Reading a minibinder's interface with glutathione S-transferase

The surface this binder covers on a Sphingomonadales glutathione S-transferase takes in several strands, the helices beside them and the loops between. The 64-residue binder lays a long first helix across it, along with two short strands and a second helix.

Target sequence: MLEAGLPFTSVDEGPSLVGSDRLEPFHPLKKVPAAEIDGQPLFESAAICTAFADLVPDQNLVGPSGSRERALHDQWVSFTLSEMECWIWNTDMNTRVLPQEKRISAHLKQNAALFRRGARVMDQVLGESDYLVGNRFSVTDIIASFTVQWGQSQGLIDRFENLQAYLERLSQREFSTLQSVGNL

Starting binder: EKTMNIVILLLVIILQSRVSRYLSAKKENDDDDDDDSFDKAQIILEELKEQGLFPPVIKVKRPN

Here is the predicted structure of the unmutated complex.
């Protein structure tokens, strides 16, 4: 059952919270998301998601510590962020985020090639399983699918039919926030 | 105190990360550039805030 609720509170939101000194106790670069679990701060969205999944073990969103499923979750999170996402973020930096004079357009072709190299690996796995870990929906898919959709927005997954089917499968779940990400 | 479905909360956390990158990169460069991707990130942020789906620092206590 994926209907469990998690009670939480949040820091008061001032007009320009991101980048402000009010975030410094929670995030060393003054970014969001940030979290506290029993008063202990934690940053990095993937780490926060994994830690929160551990708070509701009955939901089976991540395997227990020491299990093969947990090791595979860690494998795919690391792979997704280091072999795929960093390249498409760099492309966004150099096409739309940085001021024109700081953009390095020479990175774009290399970024696409490196993202596609990682995407090919993930595409092959998803030809044999509907989900990345345990043949069931888990926090691994929540983290990875945002990166896959980001690559799709840059036109980088057209040749990867299993990744496209993966995103379609996940879209059948009732998640309005996945639709919002597509507008970036 | 609020309560949110766990899967929705995790999706919100990941979405915040992406939005935060665009907003943070602008502040680091001290630039008021009228970039399309920055404007879209700001619109998504405001929409999430209006729906109560943008808790920037999420404080939880371990369930018993």
């Amino acid at each position: 059952m994926l209907e469990a609720g998690l009670p939480f509170t949040s820091v008061d939101e001032g007009p320009s919270l991101v980048g402000s000194d009010r975030l410094e106790p929670f995030h060393p670069l003054k970014k969001v998301p940030a979290a506290e679990i029993d008063g202990q701060p934690l940053f990095e969205s993937a780490a926060i998601c994994t830690a929160f999944a551990d708070l509701v073990p009955d939901q089976n969103l991540v395997g227990p510590s020491g299990s093969r499923e947990r090791a595979l979750h860690d494998q795919w999170v690391s792979f997704t962020l280091s072999e795929m996402e960093c390249w498409i973020w760099n492309t966004d930096m150099n096409t739309r985020v940085l001021p024109q004079e700081k953009r390095i357009s020479a990175h774009l072709k290399q970024n696409a090639a490196l993202f596609r190299r990682g995407a090919r690996v993930m595409d092959q796995v998803l030809g044999e399983s509907d989900y990345l870990v345990g043949n069931r929906f888990s926090v691994t898919d929540i983290i990875a699918s945002f990166t896959v959709q980001w690559g799709q927005s840059q036109g980088l997954i057209d040749r990867f039919e299993n990744l496209q089917a993966y995103l379609e499968r996940l879209s059948q779940r009732e998640f309005s926030t996945l639709q919002s990400v597509g507008n970036l | 105190e609020k309560t949110m479905n766990i899967v929705i909360l995790l999706l919100v956390i990941i979405l915040q990360s992406r939005v935060s990158r665009y907003l943070s990169a602008k502040k680091e460069n001290d630039d008021d550039d009228d970039d399309d991707s920055f404007d879209k990130a700001q619109i998504i942020l405001e929409e999430l805030k209006e729906q109560g789906l943008f808790p920037p620092v999420i404080k939880v206590k371990r369930p018993n």

Every structure and outcome here is computed, with a prediction model's rating of the interface standing in for an assay. Swaps always refer to the binder, and each variant is built on the running best and compared with it.

What happens with L10Q/R21H/L23M/P56Y, three swaps in the first helix and one in a loop? The modelled interaction gets weaker. Binder position 10 turns polar and loses the target's F52 and V139, while histidine at 21 gives up a salt bridge to the target's E85. Methionine at 23 still meets the target's V18, and tyrosine at 56 drops a backbone hydrogen bond to the target's A34. Any of these could contribute, and the start remains the running best.

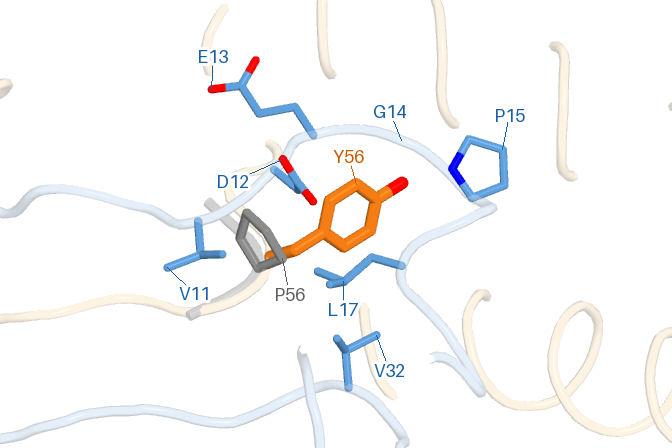
P56Y beside target residues D12, E13, G14, L17 and V32, with the old side chain gray, the new one orange and the target blue. Each close-up shows one of several predicted models, with close polar atoms joined by dashes; some don't hold up in repeat predictions, and the text doesn't count them.

How does L11F, in the first helix, fare? It is predicted to bind more tightly. The leucine lay against the target's I142, F146, F175 and L178. Phenylalanine keeps the first two and trades the others for F137, E174 and T177. A larger, flat ring probably fills this aromatic-lined patch more fully. L11F is carried forward.

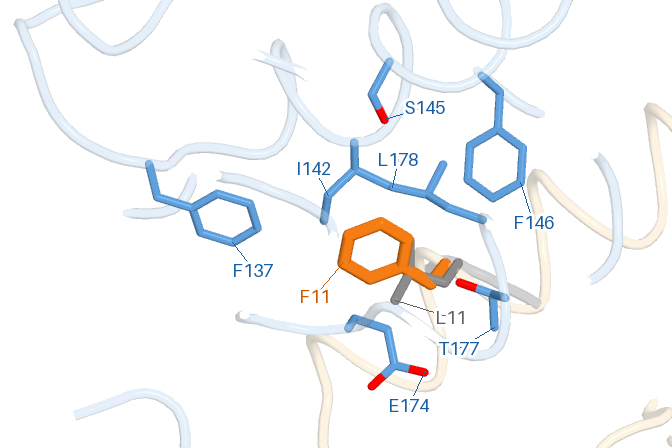
L11F among target residues F137, I142, F146, E174, T177 and L178.

What about V7A/V60A, in the first helix and second strand? The calculation strongly disfavors the pair. Binder V7 touched the target's L2, L61 and F137, whereas alanine only grazes I142 and F175. At binder position 60, the backbone hydrogen bonds survive, but packing against the target's L6, F8, I37 and L55 disappears. Shorter side chains likely leave gaps, though the two effects cannot be separated.

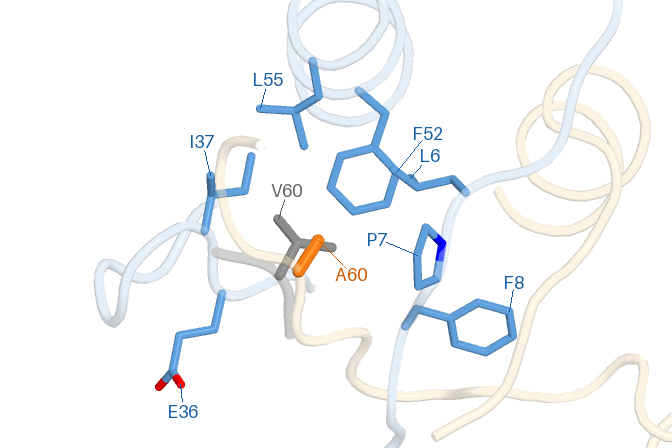
V60A near target residues L6, F8, I37, F52 and L55.

Where does L10V/I14S/V19L/L45I, spread over both helices, land? It is inferior by the score. Valine at 10 no longer reaches the target's F52. Binder I14 lay against the target's S45, C49, I143 and F146, and small, polar serine keeps only F146. Leucine at 19 meets the target's L184, while isoleucine at 45 lets go of the target's P15. Thinner hydrophobic packing is a plausible cause.

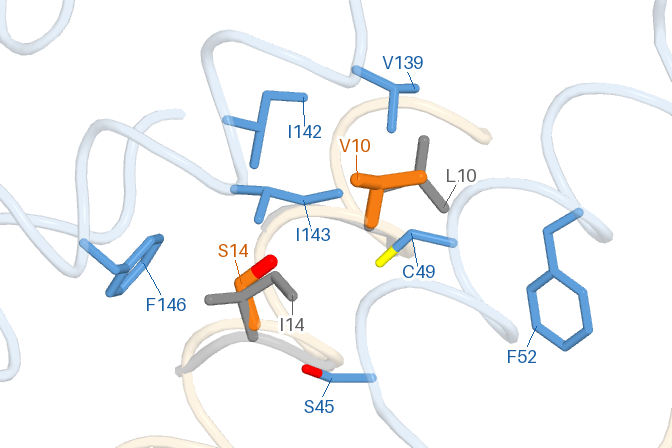
I14S and L10V facing target residues S45, C49, F52, V139, I143 and F146.

What does K49L do in the second helix? Predicted binding becomes weaker. The lysine formed a salt bridge with the target's D12 and rested against E13 and G14; leucine touches P15 instead. This acidic loop seems to suit a positive charge better than a hydrocarbon side chain.

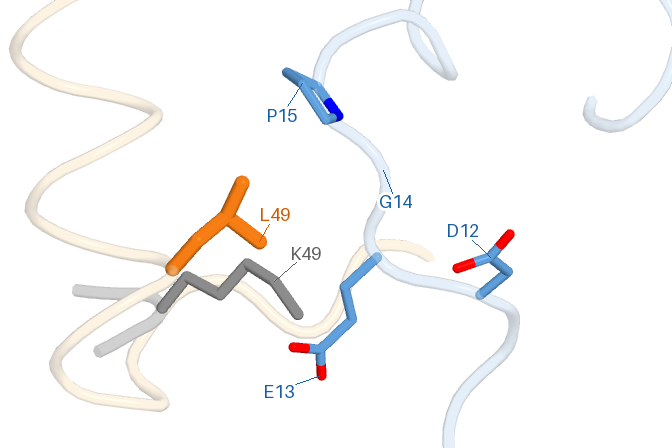
K49L beside target residues D12, E13, G14 and P15.

How does the design respond to M4H/I13K, in the first strand and first helix? The modelled interaction gets much weaker, and the binder cannot be placed reliably. Before, binder M4 paired its backbone with the target's L6 and touched F8, while binder I13 sat among the target's S45, I48, C49 and F52. Burying a charge there would be costly, which makes I13K a suspect, but the new contacts are unknown and M4H may share the blame.

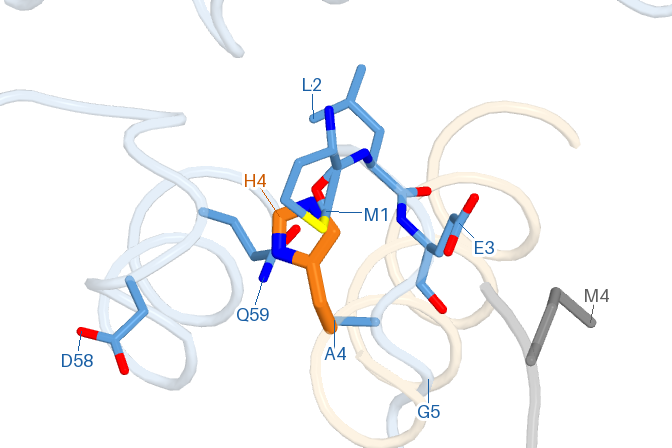
M4H, laid onto the earlier design's pose, near target residues E3, A4, G5 and Q59.

What comes of M4W/F38Y/K49L/K59H, in both strands and the second helix? This variant is disfavored by the calculation. Tryptophan at 4 keeps methionine's contacts, position 38 has no lasting target contact either way, and histidine at 59 adds a hydrogen bond to the target's E36. Leucine at 49 again forfeits the salt bridge to the target's D12. Since K49L was unfavorable alone, it may account for the result.

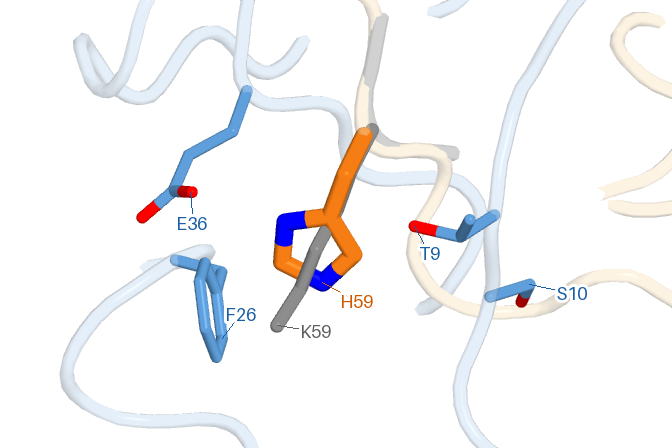
K59H with target residues T9, S10, F26 and E36.

What is the effect of V57Y in the second strand? It is predicted to bind more weakly. Tyrosine keeps valine's packing on the target's V11 and F26, adds A34 and A35, and hydrogen bonds to E36, while a backbone bond shifts from S10 to V11. Those extra contacts do not explain the decline. Elsewhere, binder K49 loses touch with the target's E13 and G14, so the bulky ring may disturb the surrounding fit.

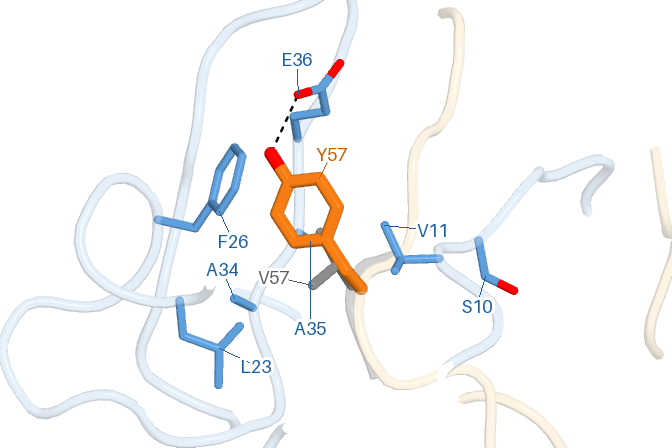
V57Y among target residues S10, V11, F26, A34, A35 and E36.

And R18I/Y22F/L23F/P56V, in the first helix and a loop? The score is about level. Binder positions 18 and 22 lose hydrogen bonds to the target's Q149 and D92, respectively, but both lie against its W150. Phenylalanine at 23 settles more firmly on the target's P15 and V18, and valine at 56 trades a backbone bond with the target's A34 for bonds with V11 and D12. Gains and losses may cancel, and the running best still carries only L11F.

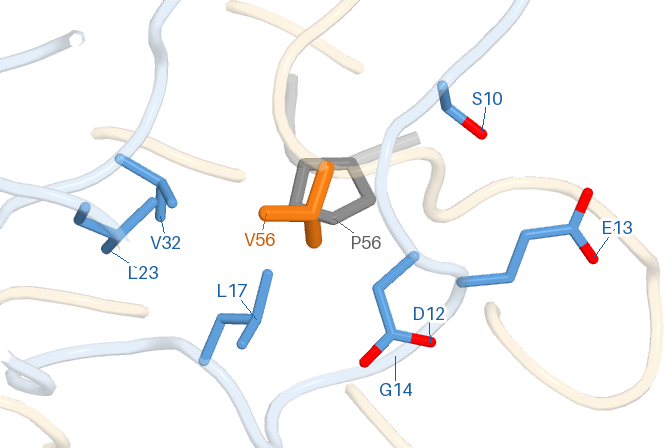
P56V near target residues D12, E13, G14, L17 and V32.

How does L23I/K59F, in the first helix and second strand, compare? The modelled interaction gets stronger. Isoleucine at 23 rests on the target's V18, which leucine only brushed. Phenylalanine at 59 keeps lysine's backbone bond to the target's T9 and its contacts with F26 and E36, and adds packing on T9, S10 and V11. A ring may cover this strand surface well, although neither swap is tested alone. Both join the running best.

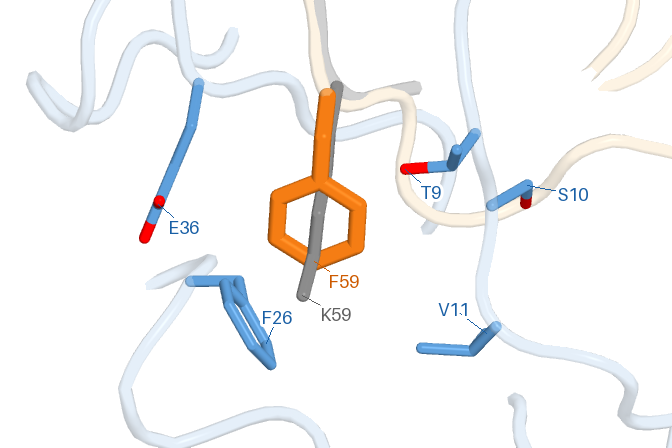
K59F against target residues T9, S10, V11, F26 and E36.

Does I8K, in the first helix, make a difference? The calculation sees essentially none. Isoleucine touched the target's F175, and lysine finds no consistent partner, which suggests that this contact contributes little. The swap is set aside.

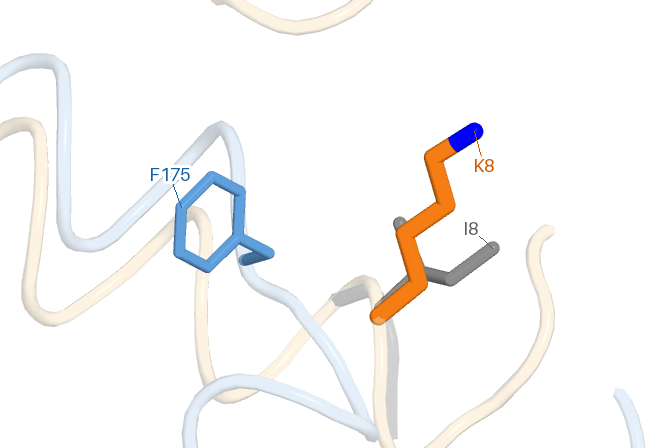
I8K near target residue F175.

What follows from K2R/V7E, in the first strand and first helix? Predicted binding is about unchanged. Arginine at 2 repeats lysine's backbone pairing with the target's F8. Glutamate at 7 keeps the target's F137, loses L61 and F175, and forms a salt bridge with R173, perhaps offsetting the lost packing. The running best stays.

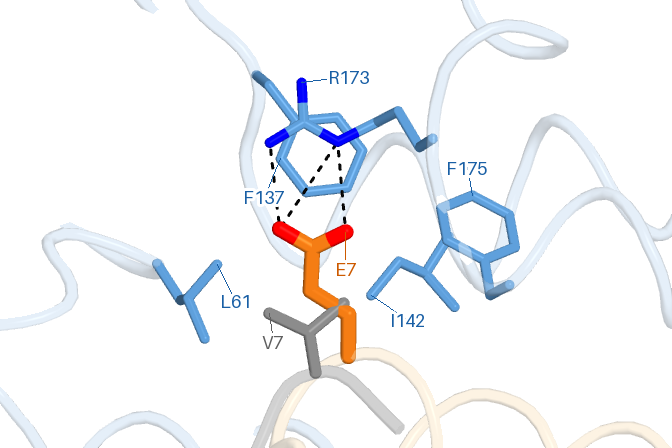
V7E among target residues L61, F137, R173 and F175.

What if K2R is paired with a loop swap, as K2R/D31Y? The calculation favors neither this variant nor the running best. Position 2 behaves as before. Binder D31 rested on the target's P99, while tyrosine only skims V97 and P99, apparently gaining little from its larger surface. Neither swap is kept.

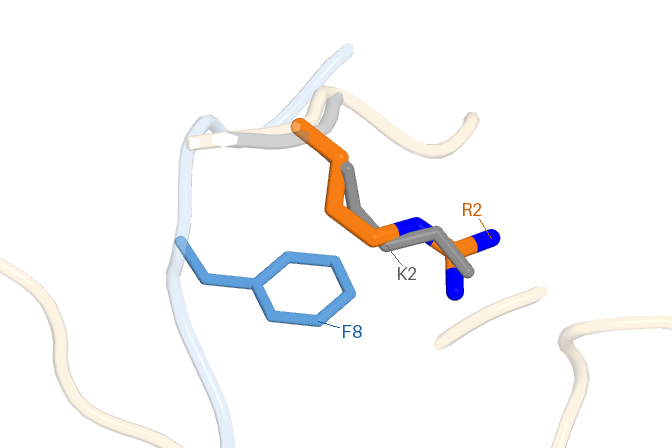
K2R beside target residue F8.

How does V7E/I8K/D31Y/P55L, in the first helix and two loops, turn out? It is superior by the score. Glutamate at 7 again pairs with the target's R173, this time retaining F175, which lysine at 8 also touches. Tyrosine at 31 moves from the target's P99 to V97, and leucine at 55 adds the target's S10 to proline's contact with F8. Only P55L is new, but the other three were neutral in different company, so the gain may depend on the combination. All four are carried forward.

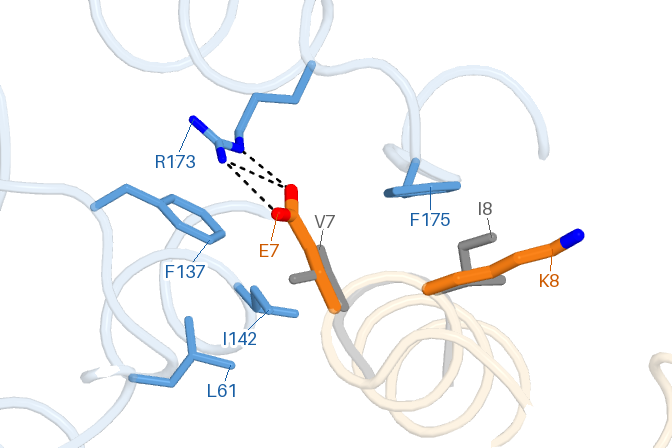
V7E and I8K with target residues F137, R173 and F175.

What does T3V change in the first strand? The modelled interaction holds about steady. Valine keeps threonine's contact with the target's G5 and adds P7, a small difference between similarly shaped side chains. The swap is not adopted.

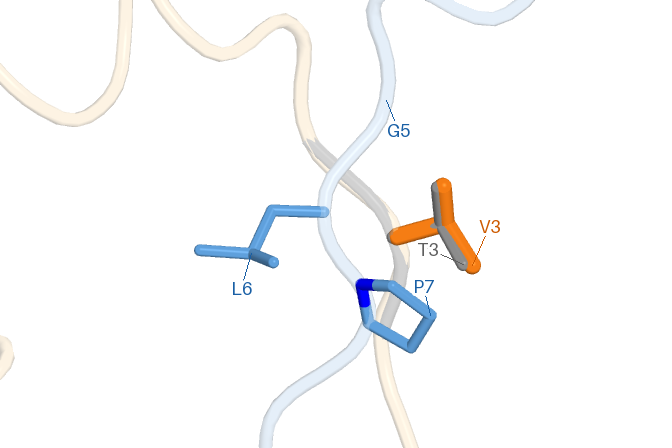
T3V alongside target residues G5, L6 and P7.

The best design overall carries V7E/I8K/L11F/L23I/D31Y/P55L/K59F. It is far superior to the start by the score, and its interface is predicted with confidence.

Final binder: EKTMNIEKLLFVIILQSRVSRYISAKKENDYDDDDDSFDKAQIILEELKEQGLFLPVIFVKRPN

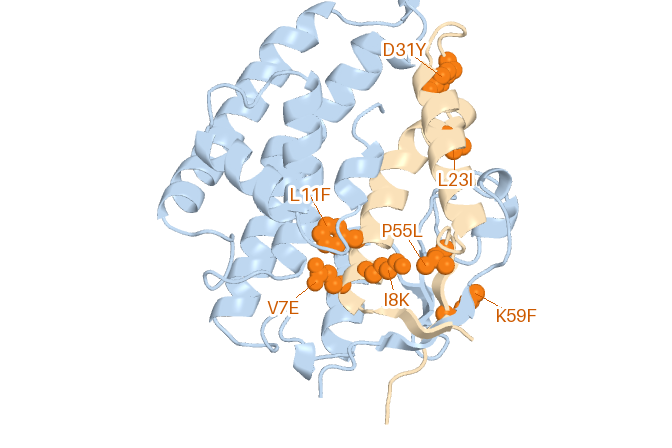
The final complex, with the target pale blue, the binder pale orange and side chains that differ from the start as orange spheres.

The predictions favor a binder whose first helix presents a hydrophobic face, with binder L10, I13 and I14 around the target's C49, F52 and I142, and phenylalanine at 11 against the target's F137 and F146. Both binder strands pair with the target's backbone, and the second does well with valine at 57 and 60 and, alongside L23I, phenylalanine at 59. Charges suit positions with a partner: binder K49 with the target's D12 and, on less direct evidence, binder R21 with the target's E85 and binder E7 with the target's R173.

The calculation disfavors leucine at binder position 49 and tyrosine at 57, each tested alone. Grouped swaps also argue against smaller or polar side chains at 10 and 14, a charge at 13, and alanine at both 7 and 60.